Client: What surface of the target does the binder cover?

Consultant: The nanobody covers a mostly helical, largely hydrophobic face of an HTH araC/xylS-type domain-containing protein from Bacteroidales, along with a neighboring loop. All structures and rankings here come from computer prediction, not experiment.

Client: The target's sequence is: MKKKISDRDYRYKRDMAVRPVEWIRDYVMLDAKALLKSGKYTVQQVSDMLNFPNQSFFGTYFKKESGVSPKAYMSGK

The starting nanobody is: QVQLAESGGGLVQPGGSLRLSCSASGGISNIQAMGWYRQAPGKQRELVASIILIVFERTNYADSVKGRFTISRDNVEKRVYLEMNNLKPEDTAVYYCNAIKNFEDYWGQGTQVTVSS

Predicted structure:
């Protein structure tokens, strides 16, 4: 087994099976990063394409998951 | 705010087929993902198949159903289907539809699938 298998890791996998919303996070972030780096869309457009309720929610979500705002991510900072 | 309705469950012999359907109130626009989960008595609910409905559509399957089950959506964006072929007794469970909207989970009431001689 890999090094850090903890009670939290087992609980997370169980929660994924019970709480599907947690497993889509990686897909949402993958798509967000690709769209932001594409140079084709504004932050608002990316938020809408990913079905976020609004740009503010998307900004907070993206920064929490990636460590930087969507605008900063787009600019390479 | 999303109500899900499953249909298509029933009793079938091993090797048989069933098609489950799940409709979402207001259609599937603004839904981020949908999926099918199953729970057999005494067991934890497990993923069967999921479909991501945002930007790039993706499907995922439990290893135990790959090649036998197919998840899809209709052209009018109202429902999701699970085609189940070559059913085995081990597939016996209550099957639940799930939808993810605004990063919240919504669940149907479940439909019983029984595979038995």
């Amino acid at each position: 087994m890999k090094k850090k298998i903890s009670d939290r890791d087992y609980r997370y996998k169980r929660d994924m099976a019970v709480r599907p919303v947690e497993w889509i996070r990686d897909y949402v972030m993958l798509d967000a990063k690709a769209l932001l780096k594409s140079g084709k869309y504004t932050v608002q457009q990316v938020s809408d394409m990913l079905n976020f309720p609004n740009q503010s929610f998307f900004g907070t979500y993206f920064k929490k998951e990636s460590g930087v705002s969507p605008k900063a991510y787009m600019s390479g900072k | 705010q999303v109500q899900l309705a499953e249909s298509g469950g029933g009793l079938v012999q091993p090797g048989g087929s069933l098609r489950l359907s799940c409709s979402a109130s207001g259609g599937i626009s603004n839904i981020q993902a949908m999926g099918w989960y199953r729970q057999a008595p005494g067991k934890q609910r497990e993923l069967v198949a999921s479909i991501i409905l945002i930007v790039f559509e993706r499907t995922n399957y439990a290893d135990s159903v790959k090649g036998r089950f197919t998840i899809s959506r209709d052209n009018v964006e109202k429902r999701v289907y699970l085609e189940m072929n070559n059913l085995k007794p081990e597939d016996t469970a209550v099957y639940y539809c799930n939808a993810i909207k605004n990063f919240e989970d919504y669940w149907g009431q479940g439909t019983q699938v029984t595979v038995s001689s």

Numbering is sequential along each chain, not an antibody scheme. What happens with the binder mutations Ile52→Arg and Asn98→Asp?

Consultant: CDR2's Ile52 rests on target Trp23, and CDR3's Asn98 on target Pro20. The variant ranks far lower, with no reliable pose. Placing charges against nonpolar residues may be costly, though either mutation could be responsible.

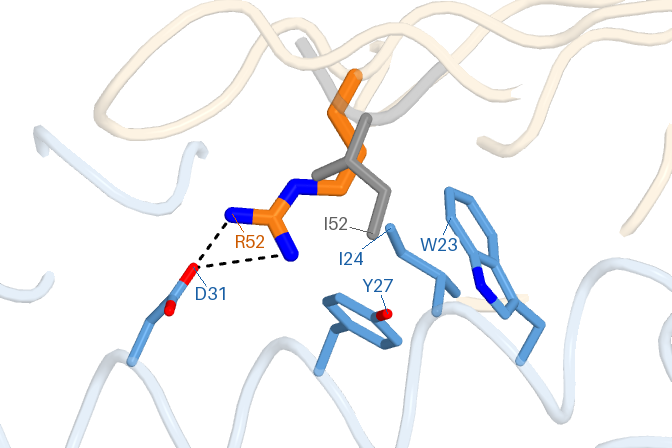
Ile52→Arg near target Trp23, Ile24, Tyr27 and Asp31, with the old side chain gray, the new one orange and target residues blue. The close-ups each come from a single predicted structure, whose polar contacts are dashed; the text follows the consensus of the predictions, so the two can differ.

Client: And Gln32→Tyr with Ile54→Phe?

Consultant: Gln32 in CDR1 grazes target Ile24, Leu50 and Asn51, while Ile54 in CDR2 lies against the latter two. The calculation disfavors this pair. Tyr32 makes only glancing contact, Phe54 meets target Asp31 and Leu50, and binder Phe103 loses target Val28. The added bulk may disturb the fit.

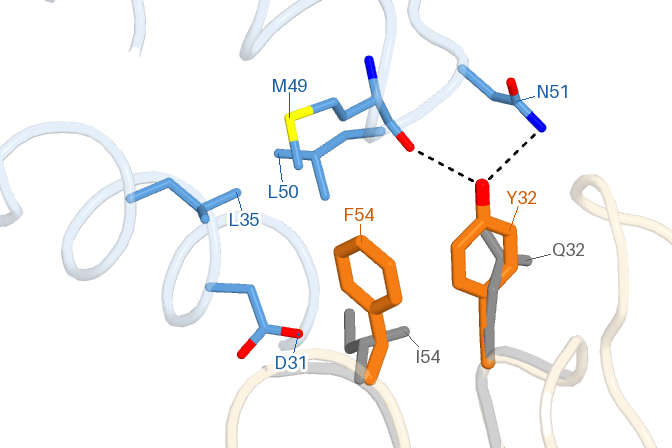
Ile54→Phe and Gln32→Tyr near target Asp31, Leu50 and Asn51, with the old binder overlaid on the new pose.

Client: What about Ile52→Val with Arg58→Gly?

Consultant: Ile52 touches target Trp23; Arg58, also in CDR2, lies on target Tyr27 and forms a salt bridge with Asp31. This variant ranks lower. Its pose is uncertain, so lost packing and charge pairing are only plausible explanations.

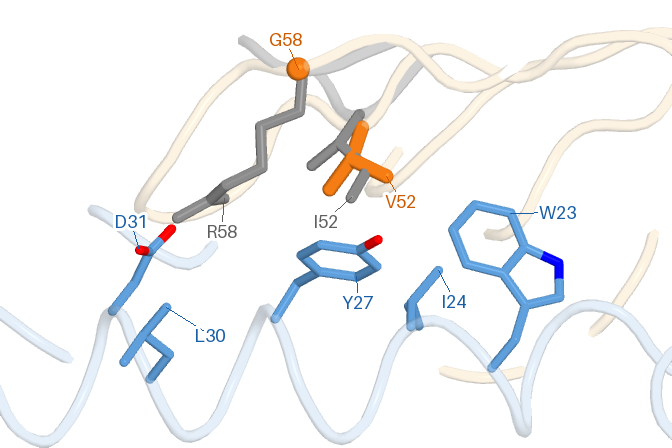
Ile52→Val and Arg58→Gly near target Trp23, Tyr27 and Asp31, with the variant overlaid on the earlier pose.

Client: How does Arg58→Lys fare?

Consultant: It replaces that same partner of target Tyr27 and Asp31, and is disfavored. Lysine keeps the Tyr27 contact but loses the salt bridge, suggesting that positive charge needs the right reach and geometry.

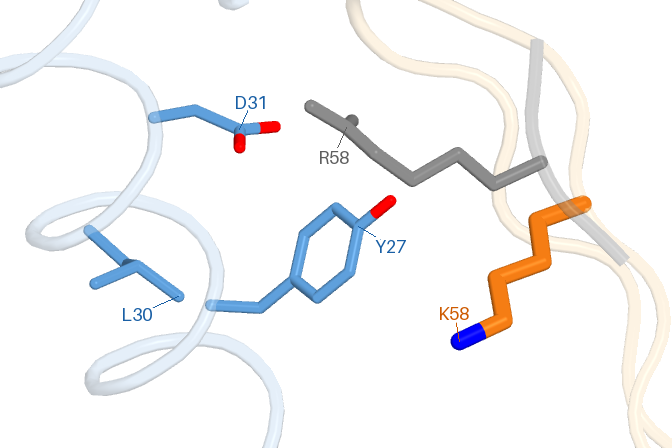
Arg58→Lys beside target Tyr27 and Asp31.

Client: What about Leu53→Asn with Ile100→Val?

Consultant: Leu53 in CDR2 has no consistent target contact, while Ile100 in CDR3 covers target Pro20, Val21 and Ile24. The pair ranks higher and becomes the working design. Val100 keeps those partners, Asn53 has no stable ones, and binder framework residues Tyr37 and Leu47 gain target Trp23. The binder may settle differently, but neither mutation can be credited alone.

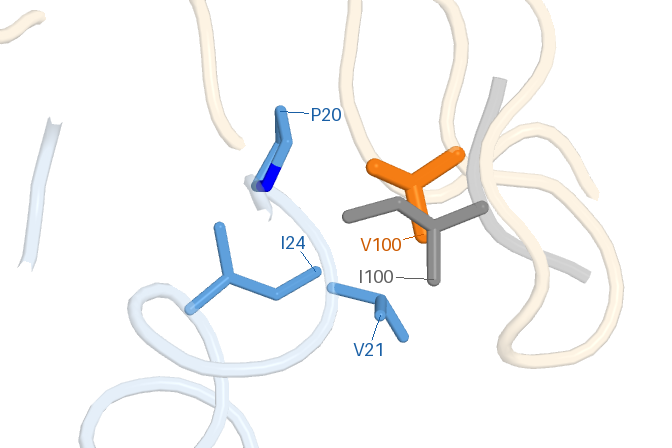
Ile100→Val against target Pro20, Val21 and Ile24.

Client: And Arg58→Pro with Asn98→Asp?

Consultant: Arg58 engages target Tyr27 and Asp31, and Asn98 touches target Pro20. The result ranks below the working design. The pose shifts, and Asp98 still touches Pro20, but Pro58 has no lasting partner. Losing arginine's contacts is a likely contributor.

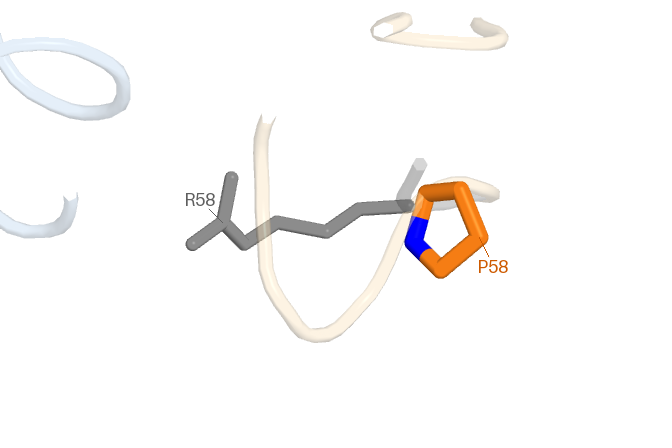
Arg58→Pro, with the old binder overlaid on the new pose and no target residue near enough to draw.

Client: What of Val100→Ile with Asp105→Ile?

Consultant: Both CDR3 residues touch target Pro20 and Val21; Val100 also reaches Ile24, and Asp105 hydrogen-bonds to Val21's backbone. The ranking is essentially unchanged, so the working design stays. The isoleucines keep the packing, though that hydrogen bond goes. New contacts, such as binder Asn30 bonding to target Asn51, may compensate.

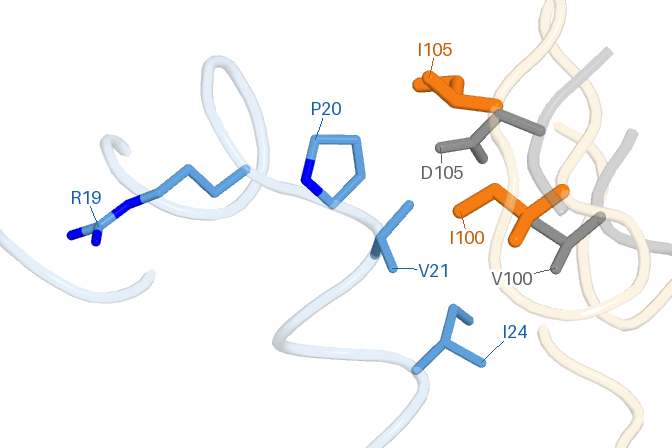
Val100→Ile and Asp105→Ile near target Arg19, Pro20, Val21 and Ile24.

Client: What does Phe103→Pro do?

Consultant: This CDR3 ring sits against target Val28 and Phe52. The variant ranks about level and is not kept. Pro103's backbone hydrogen-bonds to target Arg19, which also gains a salt bridge with binder Asp105. These polar contacts may offset the lost ring.

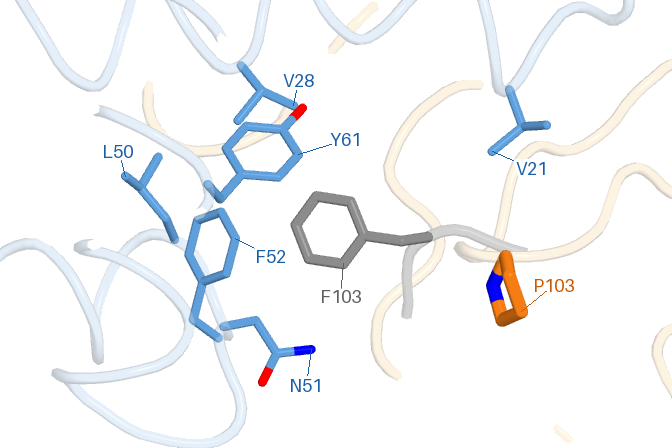
Phe103→Pro near target Val21, Val28, Phe52 and Tyr61.

Client: And Phe56→Ala?

Consultant: Phe56 in CDR2 leans on target Asp31 and hydrogen-bonds to it through its own backbone. The calculation disfavors alanine, which holds neither contact. The large side chain probably helps seat this loop.

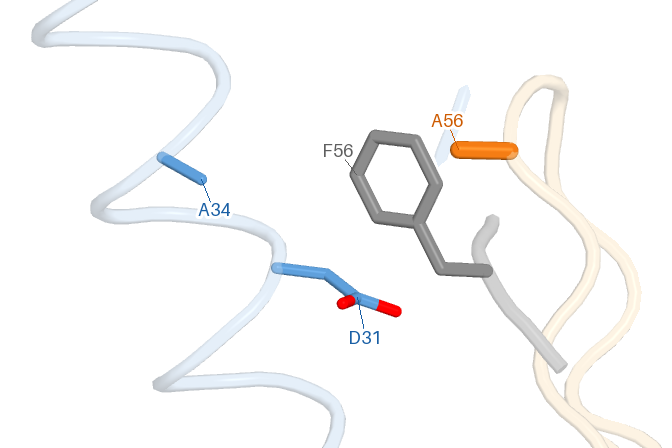
Phe56→Ala near target Asp31 and Ala34.

Client: How about Ile54→Thr?

Consultant: Ile54 now touches target Tyr27, Val28 and Asp31. Threonine is favored and enters the working design. It hydrogen-bonds to Asp31 and contacts target Leu50. A small side chain with both a hydroxyl and a methyl seems suited to this partly polar spot.

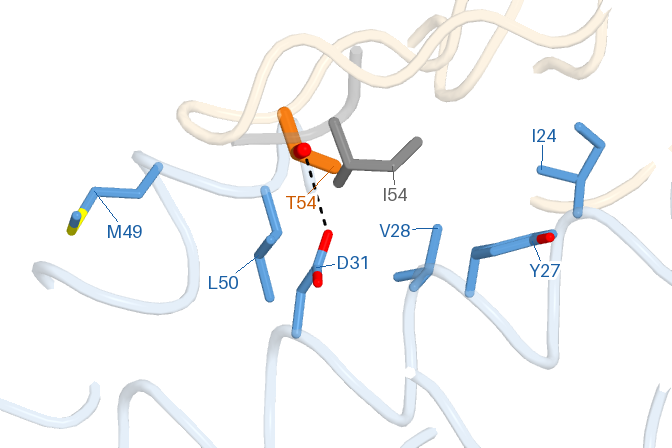
Ile54→Thr among target Tyr27, Val28, Asp31 and Leu50.

Client: What about Thr54→Ile with Asp105→Asn?

Consultant: Thr54 has those Asp31 and Leu50 contacts; Asp105 touches target Arg19, Pro20 and Val21, bonding to Val21's backbone. This combination ranks lower. Ile54 returns to target Tyr27 and Val28, and Asn105 keeps only Pro20. Undoing the favored threonine probably contributes, though both positions lose hydrogen bonds.

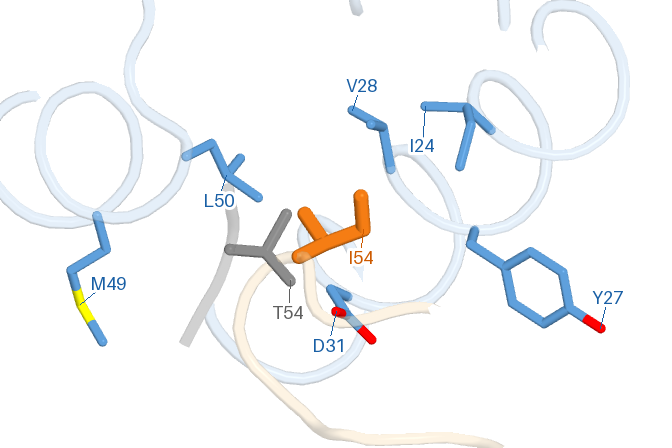
Thr54→Ile among target Tyr27, Val28, Asp31 and Leu50.

Client: And in CDR1, Ser29→Tyr with Asn30→Ile?

Consultant: Ser29 has no regular partner, and Asn30 rests on target Pro53. The calculation strongly disfavors the variant. Tyr29 finds no stable contact, and Ile30 touches target Asn51 instead. Such modest contact changes do not explain so large a drop.

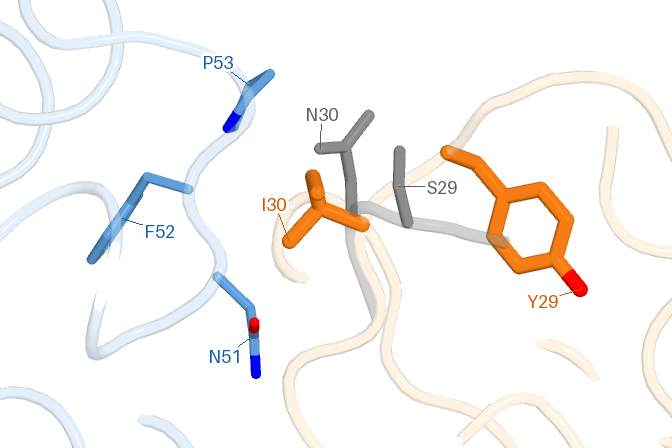
Ser29→Tyr and Asn30→Ile near target Asn51, Phe52 and Pro53.

Client: What happens with Ile52→Thr?

Consultant: Ile52 currently lies against target Ile24 and Tyr27. Threonine ranks lower. It touches target Trp23 and Ile24 but loses Tyr27, and binder Thr54 loses its hydrogen bond. A smaller, more polar side chain probably fills this hydrophobic patch less well.

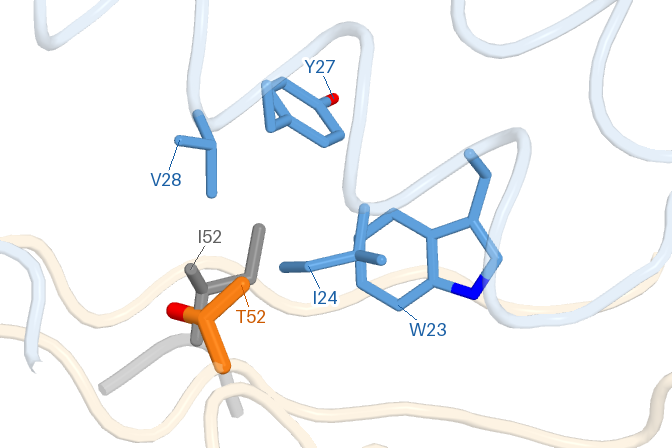
Ile52→Thr beside target Trp23, Ile24, Tyr27 and Val28.

Client: And Asn30→Ser with Arg58→Gln?

Consultant: Asn30 touches target Pro53, while Arg58 contacts target Tyr27 and pairs with Asp31. The ranking hardly moves, and the working design stands. Ser30 keeps Pro53, and Gln58 hydrogen-bonds to Asp31. That neutral bond, along with new backbone bonds nearby, may substitute for the salt bridge.

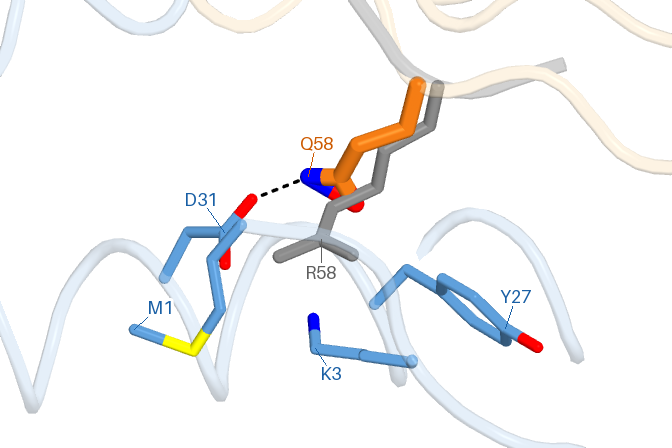
Arg58→Gln near target Tyr27 and Asp31.

Client: What about Ile52→Phe with Asn53→Leu?

Consultant: Ile52 contacts target Ile24 and Tyr27, and Asn53's backbone bonds to target Asn51. The calculation favors this pair, making it the working design. Binder Phe52 spans target Trp23, Ile24, Tyr27 and Val28, while Leu53 keeps the backbone bond. Fuller hydrophobic coverage is the likely reason, although the ring is not tested alone. Thr54's hydrogen bond disappears, so it seems dispensable here.

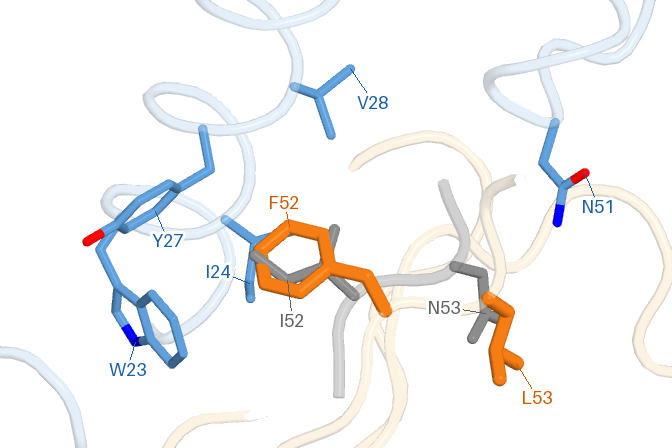
Ile52→Phe and Asn53→Leu near target Trp23, Ile24, Tyr27, Val28 and Asn51.

Client: And Leu53→Ala with Arg58→Leu?

Consultant: Leu53 bonds to target Asn51 through its backbone, and Arg58 still engages target Tyr27 and Asp31. The variant ranks lower. Ala53 preserves the backbone bond and Leu58 retains Tyr27, but leucine offers Asp31 no polar partner, which probably contributes.

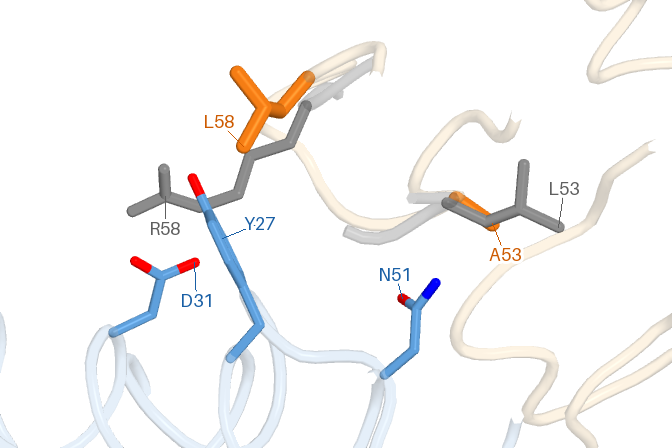
Leu53→Ala and Arg58→Leu near target Tyr27, Asp31 and Asn51.

Client: Which design comes out best overall?

Consultant: The one carrying Ile52→Phe, Ile54→Thr and Ile100→Val, with Leu53 restored. It ranks far above the start, and its predicted interface is confident.

Its sequence is: QVQLAESGGGLVQPGGSLRLSCSASGGISNIQAMGWYRQAPGKQRELVASIFLTVFERTNYADSVKGRFTISRDNVEKRVYLEMNNLKPEDTAVYYCNAVKNFEDYWGQGTQVTVSS

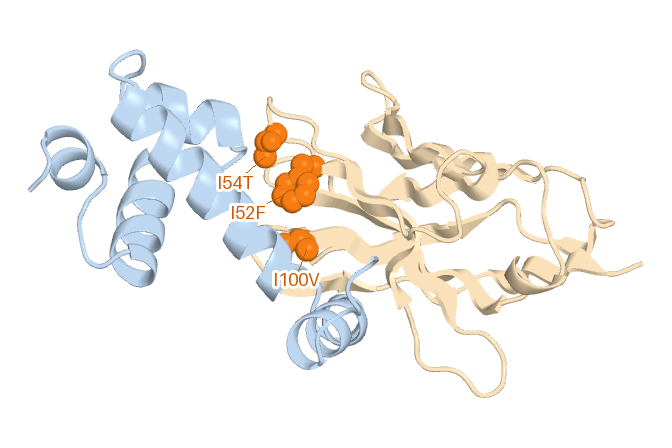
The whole final complex, with the target pale blue, the binder pale orange and side chains differing from the start as orange spheres.

Client: So what does this target want from a binder?

Consultant: The predictions favor hydrophobic coverage with polar partners at its edge. Phenylalanine at binder position 52 covers target Trp23, Ile24, Tyr27 and Val28, while valine or isoleucine at 100 covers target Pro20, Val21 and Ile24. Binder Tyr37, Asn98, Asp105 and Trp107 also surround that proline. Around target Asp31 and Leu50, the preference is for threonine at binder 54, a large ring at 56 and arginine at 58, where glutamine may also serve. Backbone hydrogen bonds join the binder's loops to target Met49 and Asn51. Binder Phe103 makes broad contact but appears replaceable.

Avoid shrinking binder positions 52 or 56, or leaving position 58 unable to bond with target Asp31. Be wary, too, of charges at binder 52 and 98, or bulky hydrophobic residues at 29 and 30: tested only as pairs, these are the most strongly disfavored by the calculation.